Designing a minibinder against Psychrobacter RlpA

Our target is the endolytic peptidoglycan transglycosylase RlpA from Psychrobacter.

Target sequence: MKKLFMPFTLMLATMLTVPANAGMASWYGPGFHGKKTASGAIYNMYAMTAAHKSLPFGSKVKVTNLNNNKSVVVKINDRGPFKPGRIIDLSKKANQMISCNLCKVDVEVLRRGK

Starting binder: MSEFARRLLEEAVEIFIYAKAAGAPLRSAVKDIYQDLYENVESLSEEDAEELLRELREAMEAQVPVDGSFDHMRDLLLEAVREAR

Structure prediction before any mutation:
Amino acid sequence: MKKLFMPFTLMLATMLTVPANAGMASWYGPGFHGKKTASGAIYNMYAMTAAHKSLPFGSKVKVTNLNNNKSVVVKINDRGPFKPGRIIDLSKKANQMISCNLCKVDVEVLRRGK
Amino acid sequence: MSEFARRLLEEAVEIFIYAKAAGAPLRSAVKDIYQDLYENVESLSEEDAEELLRELREAMEAQVPVDGSFDHMRDLLLEAVREAR
């Protein structure tokens, strides 16, 4: 009798290999809606945007909450965060969509901006 | 001010130093400082917040001209501290 043969997918190995671009994510906090970002664009807390220390403005990145595996795609339009251990600040909307409360994330560059 | 508030002041100054070393505009440092202080607003008295903000401005002004982004952050934080009470 043939037992259940499910090909073992080593998904856990990919989850355990945290890339160099992993770190803590935060969000802007209340009160910055409508303020100018480092790119010159206006921060819209409902838009899918983020701040990053060095990626070109206009870069598209996939941010995955490593605790719950939820992901969003955001456009980089601001600089920061500069607190050690933090790698990205999300808009309020992006933060809510991955249920992040000072959460560990992976940041994957989908397209570099110009 | 309390020992807790003094530690927050030291963290805020560190954020400013890191951002300045990275060549970031002042408003980017101010945004990150606000995030750090706001995360702790429930543990921060209004008196301590006022003193912290005054000392932080003095520390930053020793290095760069401080602009209206600091004043905006100050108003947001004090309002948040008052609402937490």
């Amino acid at each position: 009798m043939k037992k259940l043969f499910m090909p073992f997918t080593l998904m856990l190995a990919t989850m355990l290999t945290v890339p160099a671009n992993a770190g803590m994510a935060s969000w802007y906090g209340p009160g910055f809606h409508g303020k100018k970002t480092a790119s010159g664009a206006i921060y819209n807390m409902y838009a899918m945007t983020a701040a990053h220390k060095s990626l070109p403005f206009g870069s598209k990145v996939k941010v995955t909450n490593l605790n719950n595996n939820k992901s969003v795609v955001v456009k980089i339009n601001d600089r920061g965060p500069f607190k050690p251990g933090r790698i990205i600040d999300l808009s309020k909307k992006a933060n809510q969509m991955i249920s992040c409360n000072l959460c560990k994330v992976d940041v994957e560059v989908l397209r570099r901006g110009k | 001010m309390s020992e807790f508030a003094r530690r927050l002041l030291e963290e805020a100054v560190e954020i400013f130093i890191y951002a300045k070393a990275a060549g970031a505009p002042l408003r980017s440092a101010v945004k990150d400082i606000y995030q750090d202080l706001y995360e702790n607003v429930e543990s921060l008295s209004e008196e301590d917040a006022e003193e912290l903000l005054r000392e932080l401005r003095e520390a930053m002004e020793a290095q760069v001209p401080v602009d209206g982004s600091f004043d905006h952050m100050r108003d947001l934080l004090l309002e948040a501290v008052r609402e937490a009470r």

Every structure and outcome here is a computed prediction, and nothing has been measured.

Trial 1. We begin with K31L and E39D in the binder's second helix. Lys31 lies against the target's Tyr28 and Phe32 and forms a salt bridge with Asp89, while Glu39 pairs with Arg86 and touches Leu102. This variant's predicted grip is far looser than before, and it has no reliable placement. Leucine removes a charge and aspartate shortens a reach, so either could cost a salt bridge. We keep the starting design.

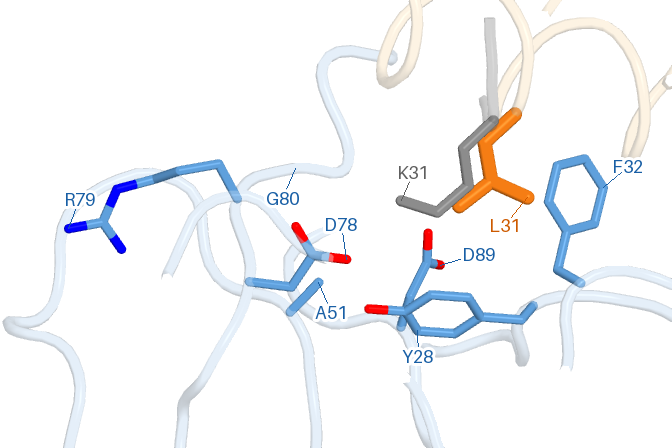
K31L near target Tyr28, Phe32 and Asp89, with the old side chain gray, the new one orange and target residues blue. Only one of the repeated predictions is pictured each time, with dashes for its possible hydrogen bonds; the description keeps to bonds found in a majority of the models.

Trial 2. Next is H72Y, in the fourth helix. The binder's His72 hydrogen-bonds to the backbone of target Gly31 and rests on Lys35. Were the binder to take on this mutation, the predicted result would be improved binding. Tyrosine keeps both contacts and also packs against Gly31, so the gain probably comes from covering more of this loop. This becomes the running best.

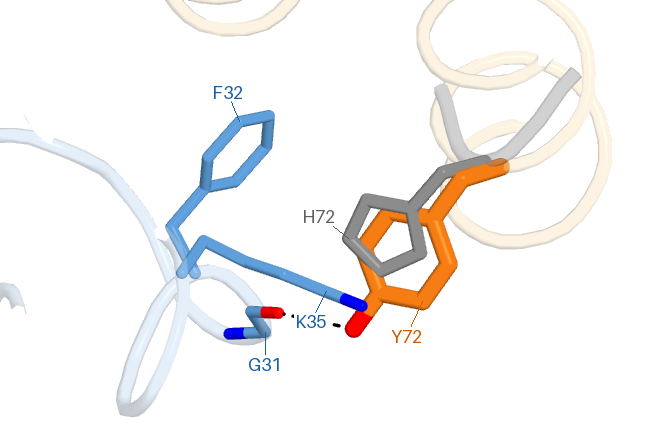
H72Y beside target Gly31, Phe32 and Lys35.

Trial 3. Now consider D32E. The binder's Asp32 touches target Pro81 and hydrogen-bonds to the Phe82 backbone, close to the like charge of Asp89. Applied to the running best, D32E strongly disfavors binding in the model, and no convincing complex emerges. Glutamate keeps the negative charge and adds length, perhaps more than this spot can hold.

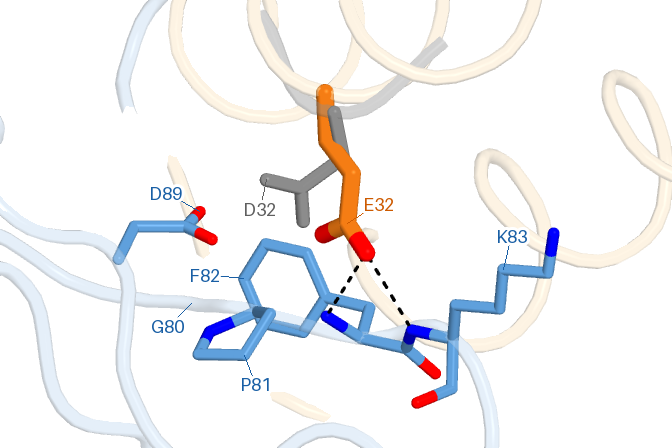
D32E near target Pro81, Phe82 and Asp89.

Trial 4. Here D32E comes with Y34W. Asp32 sits as just described, and the binder's Tyr34 covers target Gly29, Pro30 and Phe32, with a hydrogen bond to the Pro30 backbone. Against the running best, the pair is predicted to bind far worse, again with no dependable placement. D32E did that alone, so we learn only that tryptophan does not rescue it.

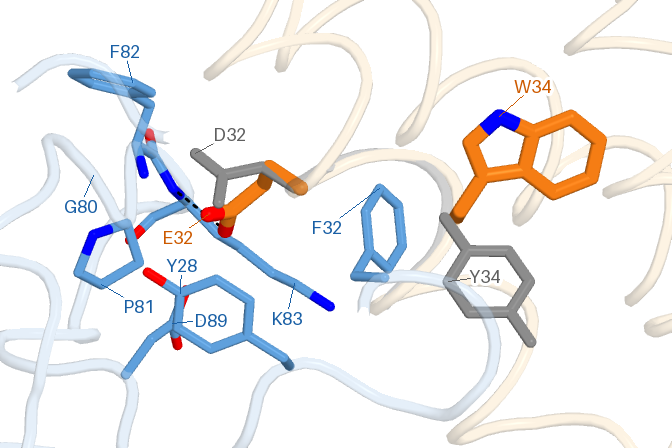
D32E and Y34W with target Tyr28, Phe32, Phe82 and Asp89.

Trial 5. We turn to Y72W, replacing the binder tyrosine that touches target Gly31 and Lys35 and hydrogen-bonds to the Gly31 backbone. Grafting it onto the running best loosens the predicted grip. Tryptophan keeps the packing and reaches Phe32 too, but loses the hydrogen bond. Histidine and tyrosine both make that bond, which suggests it matters more than extra ring surface. Tyr72 stays.

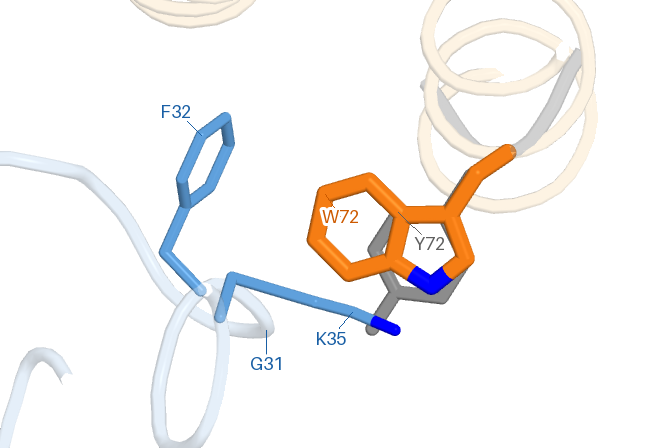
Y72W beside target Gly31, Phe32 and Lys35.

Trial 6. E39L replaces the binder glutamate that pairs with target Arg86 and touches Leu102. The expectation from the model is that it weakens binding. Leucine only grazes those residues, and although the binder's Asp36 picks up a salt bridge to Arg86, that apparently does not compensate. We keep Glu39.

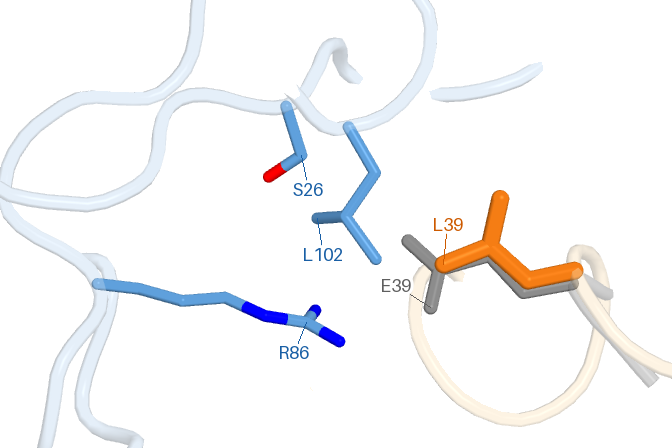
E39L near target Ser26, Arg86 and Leu102.

Trial 7. Take Y38M with L76V. The binder's Tyr38 rests on target Pro30, and Leu76 on Gly31 and Phe32. The variant's computed hold is much looser than before, and its position is uncertain. Losing a ring and shortening a hydrophobic side chain could both uncover this loop, but we cannot separate their effects.

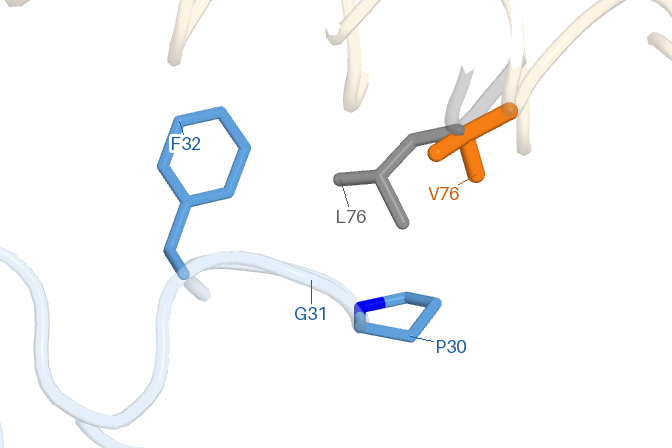
L76V near target Pro30, Gly31 and Phe32.

Trial 8. Next come Y34F and E39K. The binder's Tyr34 lies over target Gly29, Pro30 and Phe32 and bonds to the Pro30 backbone, while Glu39 meets Arg86 and Leu102. With both mutations, the predicted result is a large loss of binding, with no settled complex. Phenylalanine lacks the hydroxyl, and lysine would put a positive charge by Arg86. Either could be responsible.

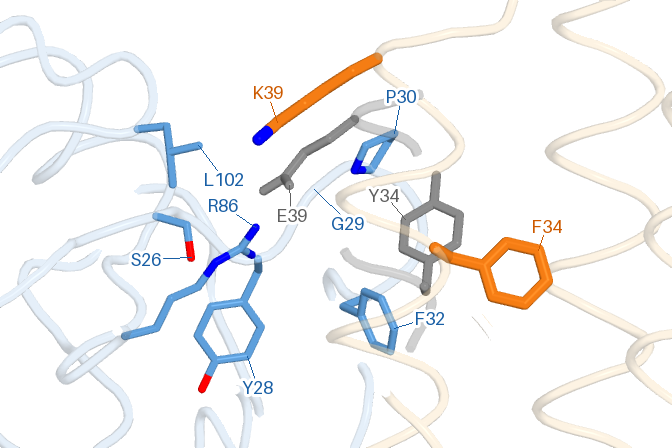
Y34F and E39K with target Pro30, Phe32, Arg86 and Leu102.

Trial 9. In the first helix, A19Q replaces an alanine that sits against target Phe82. Applied to the running best, it is predicted to disfavor binding heavily, and the model cannot place the binder with confidence. The likely explanation is a snug, nonpolar contact with no room for glutamine.

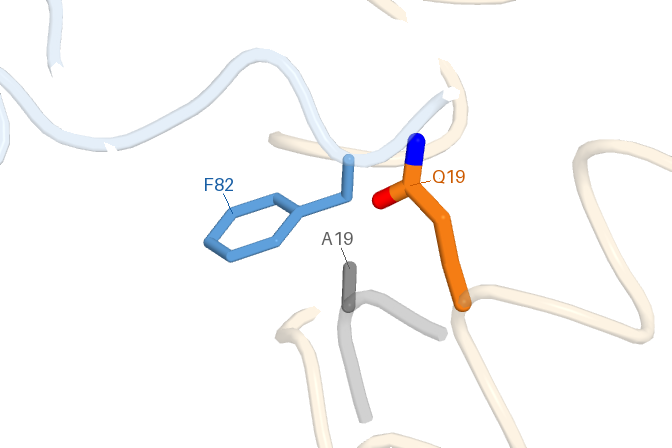
A19Q beside target Phe82.

Trial 10. Now we pair R27A with Y72K. The binder's Arg27 hydrogen-bonds to the backbone of target Thr37, while Tyr72 bonds to Gly31 and packs there and on Lys35. Relative to the running best, predicted binding is far worse, with no trustworthy arrangement. Both backbone bonds are at risk, and the new lysine might repel Lys35, but neither mutation is tested alone.

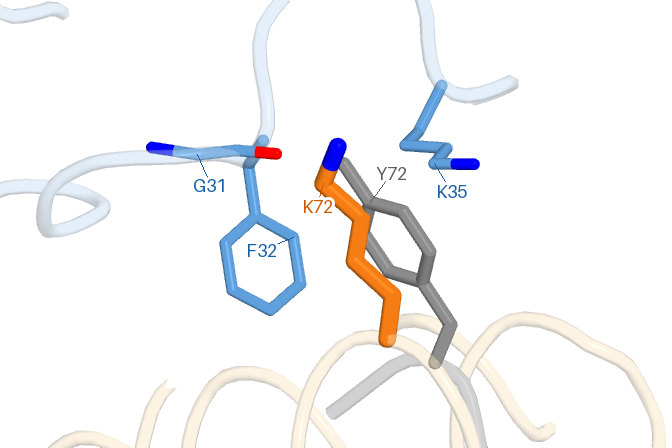
Y72K near target Gly31, Phe32 and Lys35.

Trial 11. Consider A22L with D32S. The binder's Ala22 touches target Phe82, and Asp32 touches Pro81 and bonds to the Phe82 backbone near Asp89. Grafting these onto the running best improves its modelled grip. Leucine spans Phe82 and Lys53, while serine keeps the backbone bond and packs on Phe82. Elsewhere, binder Ile15 reaches Phe82 and Arg27 reaches Lys36. Fuller packing and relief of charge repulsion may both help, and we carry both mutations forward.

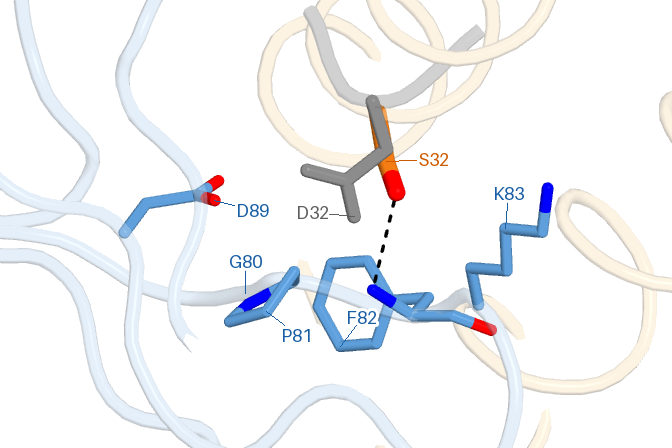
D32S near target Pro81, Phe82 and Asp89.

Trial 12. K31R changes the binder lysine that lies on target Tyr28 and Phe32 and pairs with Asp89. The prediction is that it strengthens binding. Arginine keeps those contacts, adds a salt bridge to Asp78 and hydrogen-bonds to the Arg79 backbone. Its broad guanidinium group can serve several partners at once, which probably explains the gain. The binder's Gln35 also gains hydrogen bonds to Ser26 and Arg86, while Glu39 leaves Leu102. This is our new running best.

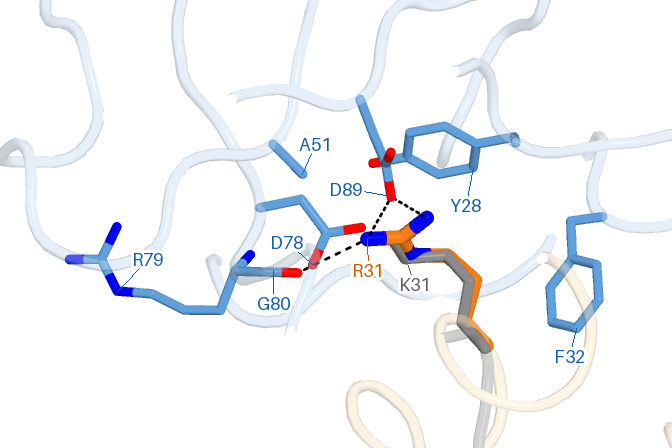
K31R among target Tyr28, Phe32, Asp78, Arg79 and Asp89.

Trial 13. A19R and A24D replace binder alanines that both touch target Phe82, one from the first helix and one from the following loop. The variant's predicted grip is far looser, and no clear binding arrangement appears. Charged groups probably suit this aromatic contact poorly. Arginine's bulk would fit the trouble seen with glutamine at 19, though Asp24 may contribute.

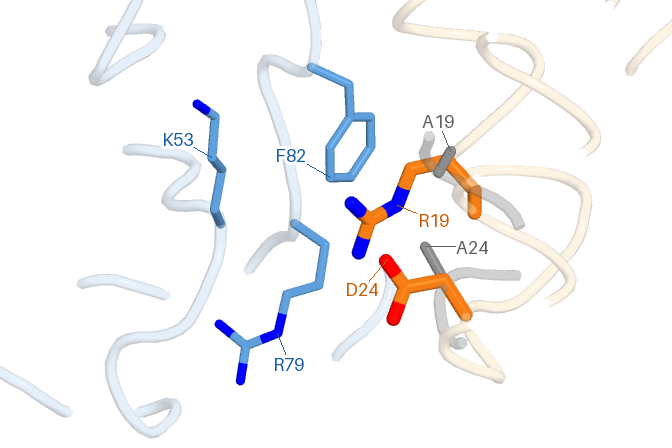
A19R and A24D near target Lys53, Arg79 and Phe82.

Trial 14. Next are Y18A and D36S. The binder's Tyr18 now rests on target Lys53 and Phe82, and Asp36 forms a salt bridge with Lys83. Were the binder to take on both, we would get a predicted improvement in binding. Ala18 only brushes Phe82, Ser36 hydrogen-bonds to Lys83, and the binder's Glu39 takes over the salt bridge. Its Gln35 loses hydrogen bonds to Trp27 and Asp89. These contacts do not clearly explain the gain. Both mutations join the running best.

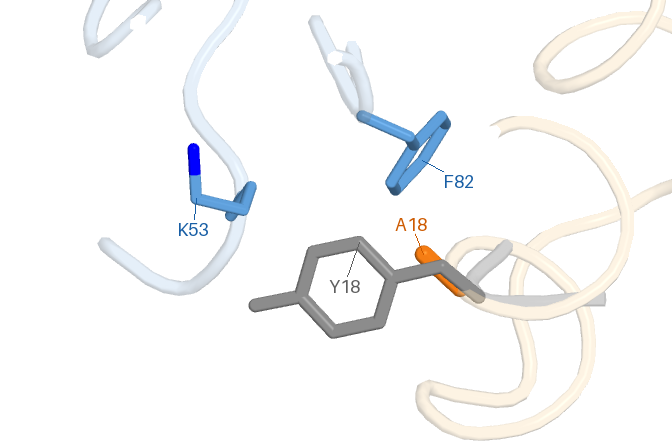
Y18A beside target Lys53 and Phe82.

Trial 15. S32A removes the hydroxyl from the binder serine that touches target Phe82 and bonds to its backbone. Applied to the running best, it is about neutral for predicted binding. Alanine keeps the packing without the bond, while binder Arg27 gains a hydrogen bond to the Ala38 backbone and Glu39 one to Ser26. The serine's bond seems dispensable, or is offset by these shifts. We retain Ser32.

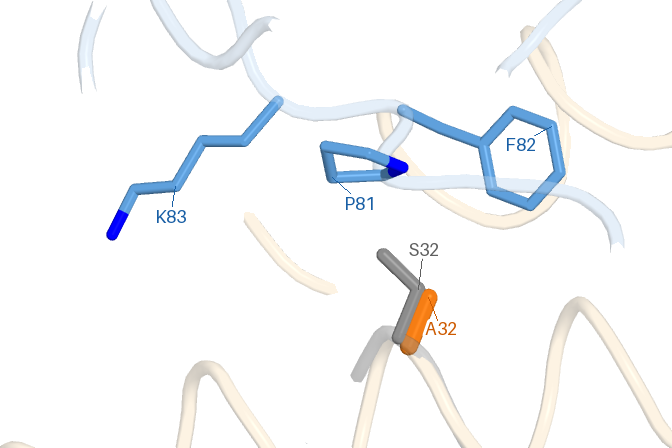
S32A beside target Pro81, Phe82 and Lys83.

Trial 16. Now take S32M with S36W. These binder serines hydrogen-bond to the target's Phe82 backbone and to Lys83, respectively. Compared with the running best, computed binding is far worse. Methionine touches Pro81, Phe82 and Lys83, and tryptophan lies on Lys83, but both hydrogen bonds disappear. Binder Glu39 and Ile15 also lose hold of Lys83, although Gln35 regains Asp89. The added bulk may disrupt the fit around this loop, and we keep the serines.

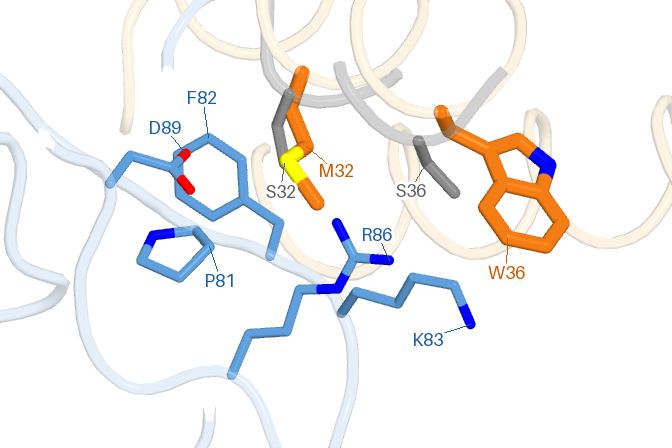
S32M and S36W near target Pro81, Phe82, Lys83 and Arg86.

Trial 17. P25D changes a binder loop proline that touches target Ala38. Grafting it onto the running best leaves the predicted grip about the same. Aspartate finds no lasting partner on the target, which suggests that the proline's contact contributes little. Pro25 stays.

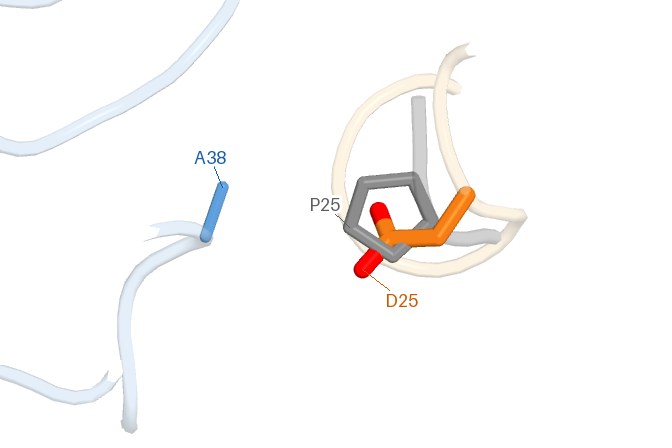
P25D near target Ala38.

Our best design is therefore the one from trial 14, carrying Y18A, A22L, K31R, D32S, D36S and H72Y. It has a confidently modelled interface and is predicted to bind far better than the start.

Final binder: MSEFARRLLEEAVEIFIAAKALGAPLRSAVRSIYQSLYENVESLSEEDAEELLRELREAMEAQVPVDGSFDYMRDLLLEAVREAR

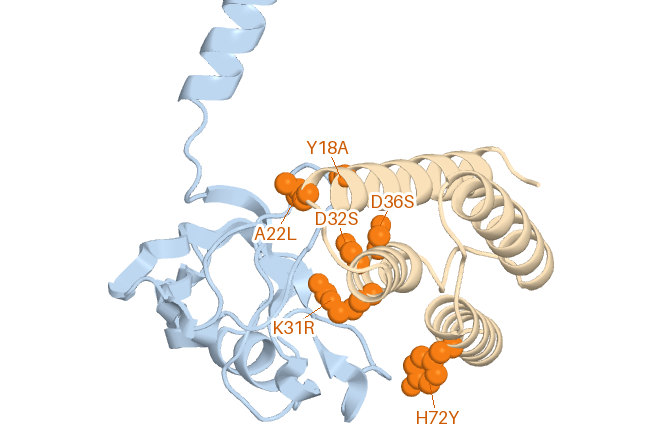
The final complex, with the target pale blue, the binder pale orange and side chains that differ from the start as orange spheres.

So what does this target want? The predictions favor arginine at binder position 31, lying against target Tyr28 and Phe32 and reaching both Asp78 and Asp89. They favor glutamate at 39, paired with target Lys83 and Arg86. Over the target loop from Gly29 to Phe32, they favor tyrosine at 72, which combines packing with a backbone hydrogen bond. Binder Tyr34, Tyr38 and Leu76 complete that cover, and Arg27 holds the nearby target backbone, though none of these is tested alone.

Around target Phe82, the preferred binder surface is largely nonpolar, with Ile15, Ala19, Leu22 and Ala24, and has a small, uncharged serine or alanine at 32. Ala18 and Ser36 are favored as a pair, as are Leu22 and Ser32, while position 25 tolerates aspartate.

The clearest things to avoid, by these predictions, are glutamine at 19, glutamate at 32, leucine at 39 and tryptophan at 72. Paired mutations also caution against new charges beside target Phe82 and against bulky side chains at 32 and 36.